User: How can a binder grip a helical surface where alanines and aromatic rings lie among polar and charged side chains? My target is a phage gp6-like head-tail connector protein from the Rhizobium/Agrobacterium group, and my binder is a nanobody.

Target: MASVSLAEAKAHLRVDYPEDDAYVSTLINAAEGYISEIGVPTDKLASPPVKHAALLLVGHWFAFREAAAEKPPQAIAFGVDALVQPFREVSF

Starting nanobody: QVQLVESGGGLVQAGASLRLSCAASGSFLSSRNGIIGWYRQAPGKQRELVAAINAPDGDTNYADSVKGRFTISRDRAKNMVYLQMNSLKPEDTAVYYCNFLRIRGFQLIRSWGQGTQVTVSS

Structure prediction before any mutation:
């Protein structure tokens, strides 16, 4: 279950139409999945900085949906890292 | 590298059911950040998301046009993803593609199958 709501993501994207709701929800899941993969535990996904990191990723991927392999701007990558680092658990 | 192979398409009459299968190589269905989905593309239209399943927790998303009629599911042991399509309509006619979304270094990377044709006659 995603911690970022569809409404929050749509507000961030400035999207007020419903045609992409399933796709935006899918991107939310992808973003939160990635954040979990890099060490943020599930119970920290609702933390405001972590939710903002997820929104940065969703925003970038939504803008480049046809060229999804494109790397995000360095500012987005640094912003995501800075926002989630305090919540990451050590792993080997 | 993920390879995806779809099967189960065909010609059916309106109201019928079909079950599409997607066989995947590797262990992407157990991935912590993978999304598996079914997209479709009708002639002259853009490819659209039909259904997706979040690999870590199994959360699903459906296009409004198929809600209540289509169900996405998976079998982790067989590394298979399915799309059960009930109450098919001529509007569901399209090439259906299995898709895997993964993230590497903040990039969203897509892997596509070759597609399977579904034709629904009236």
């Amino acid at each position: 279950m995603a911690s970022v709501s569809l409404a929050e993501a749509k507000a961030h994207l400035r999207v007020d139409y419903p045609e992409d709701d399933a796709y935006v929800s899918t991107l939310i899941n992808a973003a939160e999945g990635y954040i979990s993969e890099i060490g943020v535990p599930t119970d920290k996904l609702a933390s405001p900085p972590v939710k903002h990191a997820a929104l940065l990723l969703v925003g970038h991927w939504f803008a480049f949906r046809e060229a999804a392999a494109e790397k995000p701007p360095q500012a987005i990558a640094f912003g995501v890292d800075a926002l989630v680092q305090p919540f990451r658990e050590v792993s080997f | 590298q993920v390879q995806l192979v779809e099967s189960g398409g065909g010609l059916v009459q309106a109201g019928a059911s079909l079950r599409l299968s997607c066989a995947a190589s590797g262990s992407f269905l157990s991935s912590r950040n993978g999304i598996i989905g079914w997209y479709r593309q009708a002639p002259g239209k853009q490819r659209e998301l039909v259904a997706a399943i979040n690999a870590p927790d199994g959360d699903t998303n459906y296009a409004d046009s198929v809600k209540g009629r289509f169900t996405i599911s998976r079998d982790r042991a067989k590394n298979m993803v399915y799309l059960q399509m009930n109450s098919l309509k001529p509007e569901d006619t399209a090439v259906y593609y299995c898709n895997f979304l993964r993230i590497r270094g903040f990039q969203l990377i897509r892997s596509w199958g070759q597609g399977t044709q579904v034709t629904v006659s009236s």

Advisor: It has to cover nonpolar surface while leaving polar groups a partner or access to water. The structures and outcomes here are computed rather than measured, so real binding may differ. Numbering is sequential along each chain, and each step is compared with the reference, the best design so far.

User: Is binding impaired by L to Q at position 108 with I to Y at 109, in CDR3?

Advisor: Binder L108 rests on target W61, and I109 grazes target A68. Yes, it's predicted to be impaired. No reliable pose emerges; losing nonpolar cover on W61 may contribute, but the mutations aren't separated.

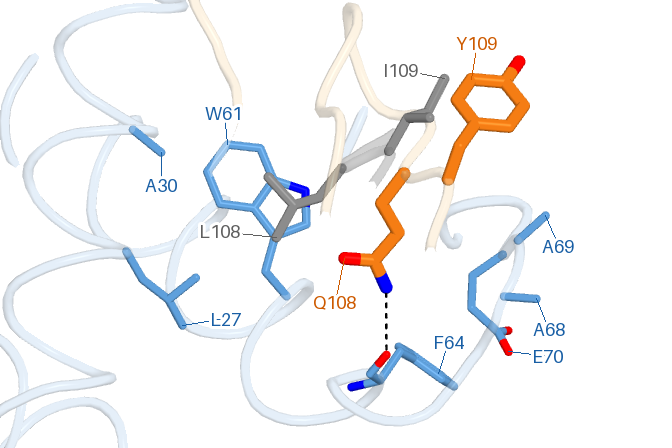
L to Q at 108 and I to Y at 109 near target W61 and A68, with old side chains gray, new ones orange and target residues blue. Each close-up shows one of several predicted models, with close polar atoms joined by dashes; the text follows the consensus of the predictions, so the two can differ.

User: If G to V at position 105 were made, would you call the result a stronger or weaker binder?

Advisor: This CDR3 glycine only brushes target Y34. Weaker, by prediction. The nanobody can't be placed with confidence, perhaps because valine's branching next to the backbone strains the loop.

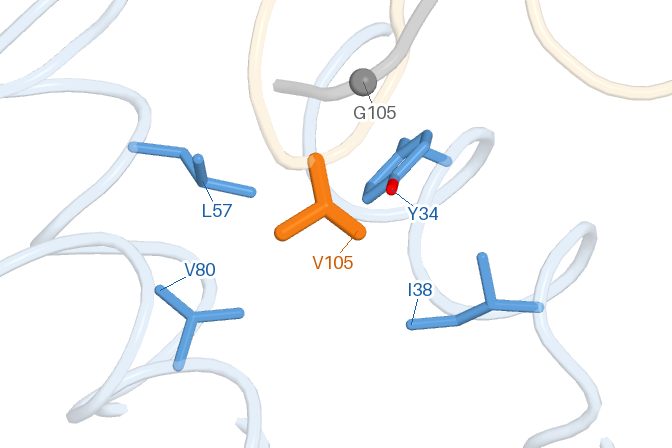
G to V at 105, laid onto the earlier pose, near target Y34 and L57.

User: Assess whether R to K at position 32 with F to G at 106 damages binding.

Advisor: R32, in CDR1, touches target E37. F106, in CDR3, nestles among target Y34, L57, P72, A77, V80 and D81, with a backbone hydrogen bond to W61. It does; predicted binding suffers. The pose becomes uncertain, plausibly because glycine leaves that largely hydrophobic pocket empty.

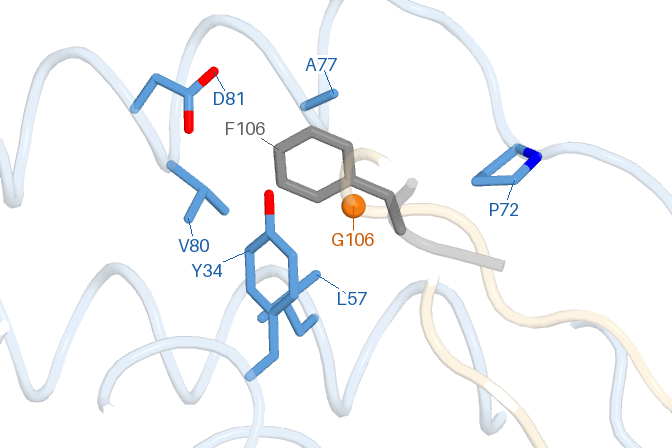
F to G at 106 among target Y34, L57, P72 and V80.

User: Is binding impaired by R to K at position 32 with D to S at 57?

Advisor: R32 meets target E37, while D57, in CDR2, hydrogen-bonds to the backbone of target M1. No, it's predicted to be preserved, and the starting design stays the reference. K32 still meets E37, S57 has no steady partner, and binder I35 loses target N29. The M1 bond thus looks dispensable, and glycine at 106 probably caused the previous loss.

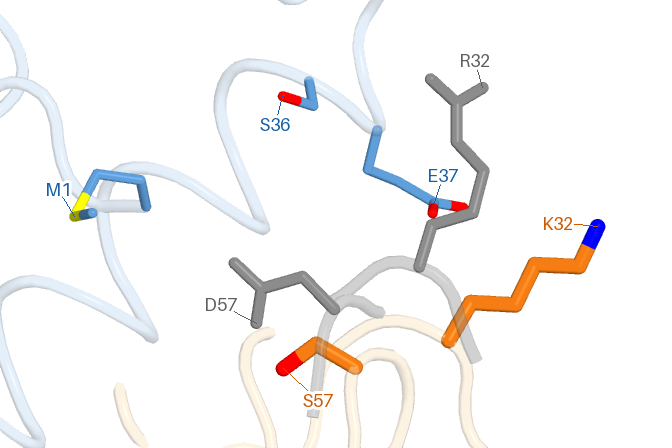
R to K at 32 and D to S at 57, with target M1 and E37.

User: Would R to K at position 110 make a stronger or weaker binder?

Advisor: R110, in CDR3, hydrogen-bonds to target Y23 and the R65 backbone, and touches A68. Stronger, by prediction, and this becomes the reference. Lysine keeps only the Y23 bond, and binder R32 leaves target E37, so the contacts don't explain the gain.

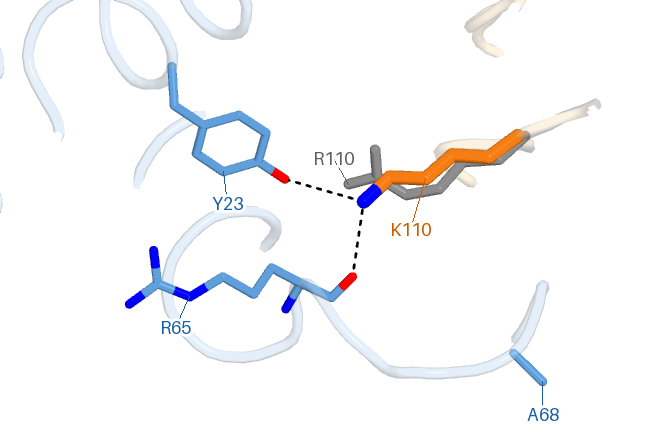
R to K at 110 beside target Y23, R65 and A68.

User: Assess whether F to W at position 106 with Q to W at 107 damages binding.

Advisor: F106 fills the pocket, while Q107 lies against target A69 and K71 and hydrogen-bonds to the A69 backbone. It does; modelled binding suffers. No convincing pose remains, and two adjacent tryptophans may be too bulky.

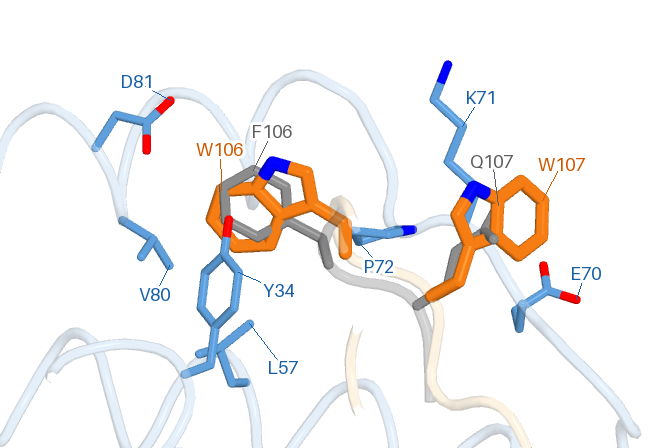
F to W at 106 and Q to W at 107, near target Y34, K71 and P72.

User: Is binding impaired by F to L at position 106?

Advisor: The ring touches target Y34, L57, P72, A77 and V80. No, it's expected to be preserved, and the reference stands. Leucine keeps the backbone bond and all those partners but V80, while binder Q107 stops resting against target A69. The pocket apparently doesn't require an aromatic ring.

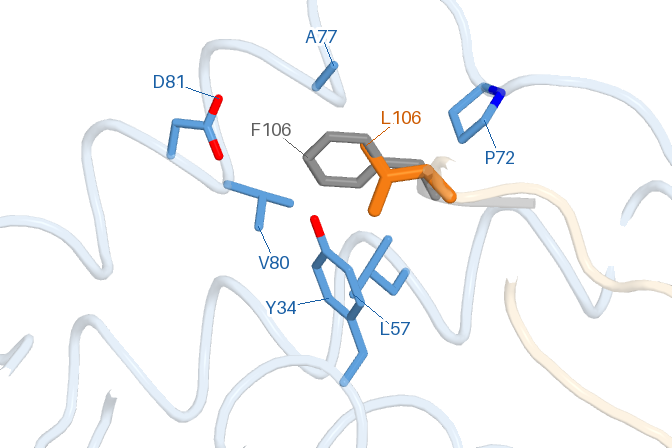
F to L at 106 among target Y34, L57, A77 and V80.

User: Would N to H at position 61 with L to D at 101 give a stronger or weaker binder?

Advisor: N61, in CDR2, sits on target A22 and S25; L101, in CDR3, skims target T26 and A30. Far weaker, in the prediction, with no dependable pose. Burying aspartate's charge without a partner could be costly, though histidine may share the blame.

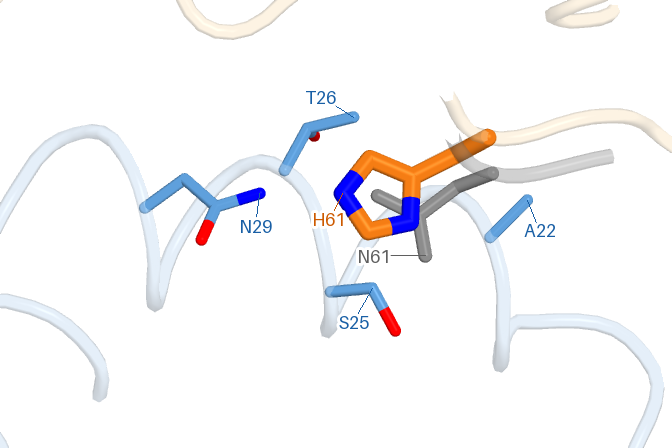
N to H at 61 near target A22, S25, T26 and N29.

User: Assess whether N to Y at position 54 damages binding.

Advisor: N54, in CDR2, leans on target N29. It does; predicted binding suffers badly. No clear arrangement is found, possibly because a large ring can't fit so close to the helix.

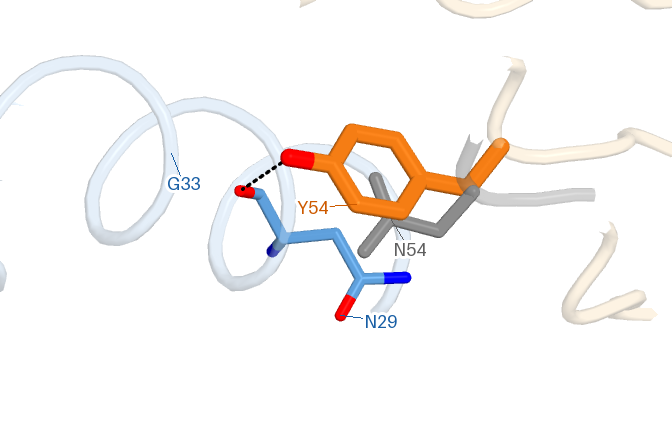
N to Y at 54 beside target N29 and G33.

User: Is binding impaired by F to M at position 106?

Advisor: The reference still has phenylalanine among target Y34, L57, P72, A77 and V80. Not at all; predicted binding is enhanced, and M106 is carried forward. Methionine keeps those partners and the backbone bond to target W61. Its flexible nonpolar chain may fit the pocket more comfortably.

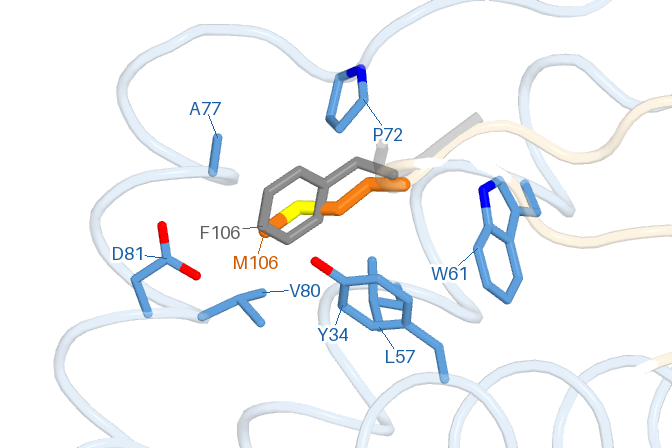
F to M at 106 among target Y34, L57, W61 and V80.

User: With I to V at position 103, is the binder stronger or weaker?

Advisor: I103, in CDR3, contacts target A30, Y34 and W61. Stronger, as computed, so V103 joins the reference. The partners are unchanged; being a carbon smaller may ease a tight fit.

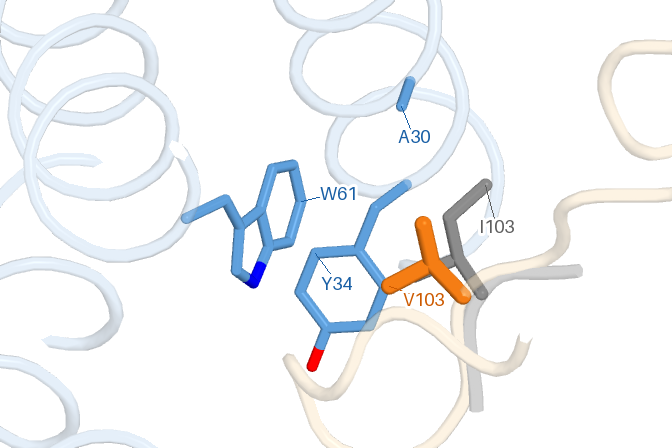
I to V at 103 against target A30, Y34 and W61.

User: Assess whether I to Y at position 35 with N to H at 61 damages binding.

Advisor: I35, in CDR1, covers target T26, N29 and A30, and N61 touches target A22 and S25. It does; predicted binding suffers greatly. Y35 loses A30, while H61 adds T26 and a hydrogen bond to N29. Binder N54 and D59 both lose hold of N29, suggesting that the added bulk disrupts the polar contacts there.

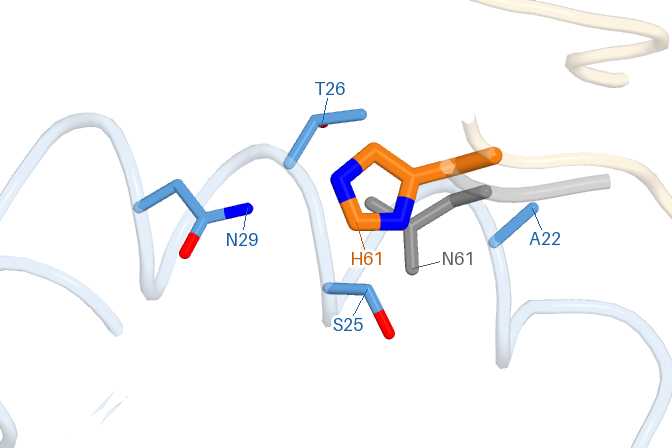
N to H at 61 with target A22, S25, T26 and N29.

User: Is binding impaired by N to R at position 33 with V to I at 103?

Advisor: N33, in CDR1, hydrogen-bonds to target E37, and V103 touches target A30, Y34 and W61. Yes, it's predicted to be impaired. R33 forms a salt bridge with E37, but I103 misses W61. Isoleucine already fared worse than valine, so arginine isn't necessarily at fault.

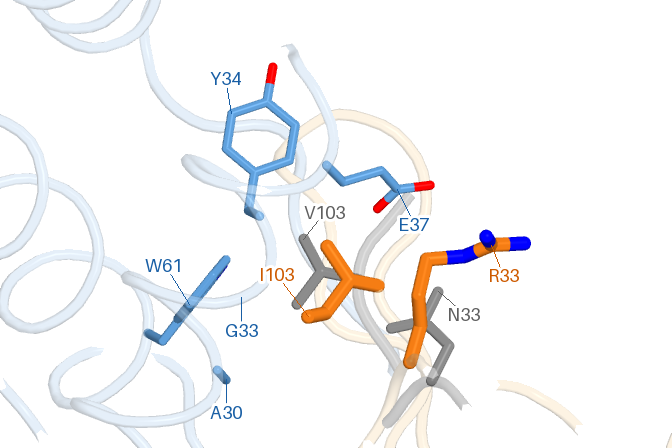
N to R at 33 and V to I at 103, near target Y34, E37 and W61.

User: Would L to M at position 101 with Q to T at 107 make it stronger or weaker?

Advisor: L101 grazes target A30; Q107 touches target A69, E70 and K71 and hydrogen-bonds to the A69 backbone. Stronger, by prediction, and both mutations enter the reference. M101 brushes target T26, and T107 merely rests on A69. These sparser contacts don't account for the improvement, and neither mutation can be credited alone.

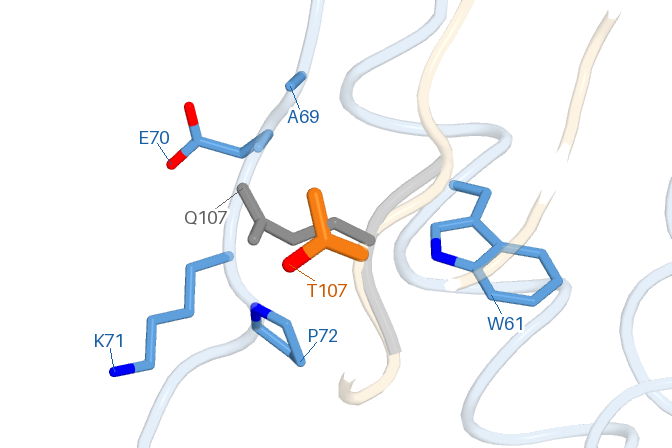
Q to T at 107 beside target A69, E70 and K71.

User: Assess whether R to H at position 102 with G to E at 105 damages binding.

Advisor: In CDR3, R102 has no steady target contact, and G105 skims target Y34 and P72. It doesn't; modelled binding improves, and both are kept. Their contacts stay the same, while binder T107 gains target K71. The effect may be indirect, through loop shape or charge.

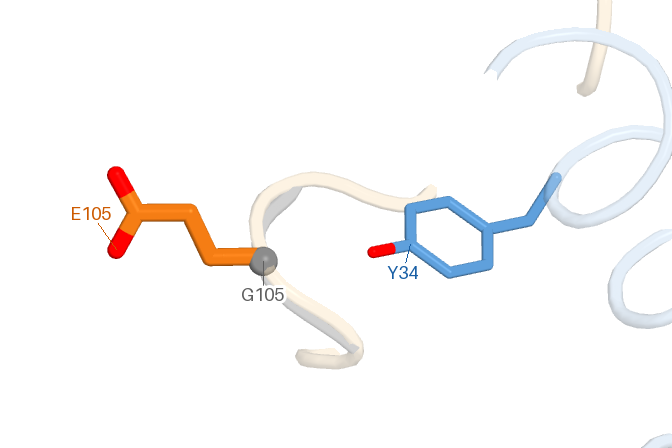
G to E at 105 near target Y34.

User: Is binding impaired by E to L at position 105?

Advisor: E105 lightly touches target Y34 and P72. No, it's predicted to be preserved, and the reference keeps glutamate. Leucine grazes the same residues, and binder T107 loses target K71. A negative charge at 105 therefore seems unnecessary.

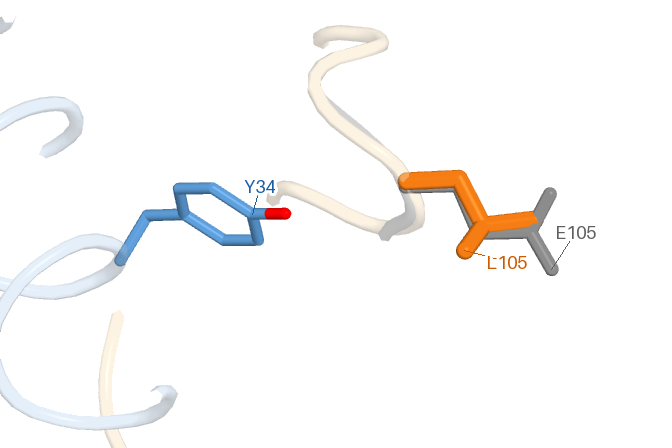
E to L at 105 near target Y34.

User: Which design is best overall, and what does this target want?

Advisor: The best carries M101, H102, V103, E105, M106, T107 and K110, all in CDR3. It is predicted to bind far better than the start, with a confidently modelled interface.

Final nanobody: QVQLVESGGGLVQAGASLRLSCAASGSFLSSRNGIIGWYRQAPGKQRELVAAINAPDGDTNYADSVKGRFTISRDRAKNMVYLQMNSLKPEDTAVYYCNFMHVREMTLIKSWGQGTQVTVSS

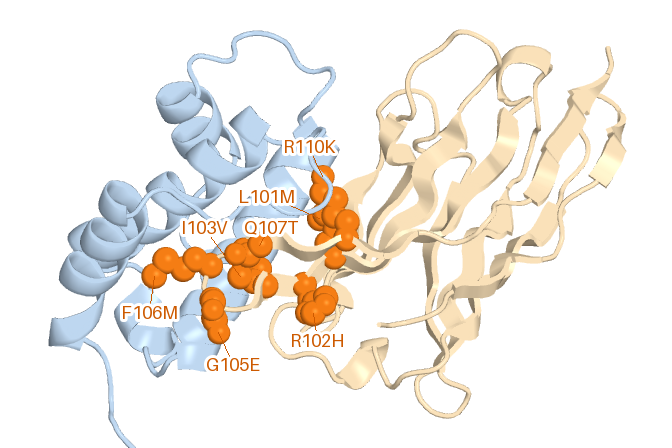
The final complex, with the target pale blue, the binder pale orange and side chains that differ from the start as orange spheres.

The predictions favor nonpolar side chains of moderate size around target Y34 and W61: methionine at binder position 106, ahead of phenylalanine or leucine, with valine at 103 and leucine retained at 108. At the edge, they favor lysine at 110, hydrogen-bonded to target Y23. The pairs M101 with T107 and H102 with E105 help, though each is supported only as a pair.

Along the target's helix, the favored design keeps nonpolar I35 on target T26 and framework L49 on target A22 and Y23. It also keeps small polar residues: N54 and D59 at target N29, N61 at target S25, and N33 at target E37.

The predictions argue against tyrosine at 54, valine at 105 and probably glycine at 106. Tryptophans at 106 and 107, added bulk at 35 and 61, aspartate at 101, and glutamine at 108 with tyrosine at 109 are also suspect, though seen only in combinations. Overall, fit appears to matter more here than extra contacts.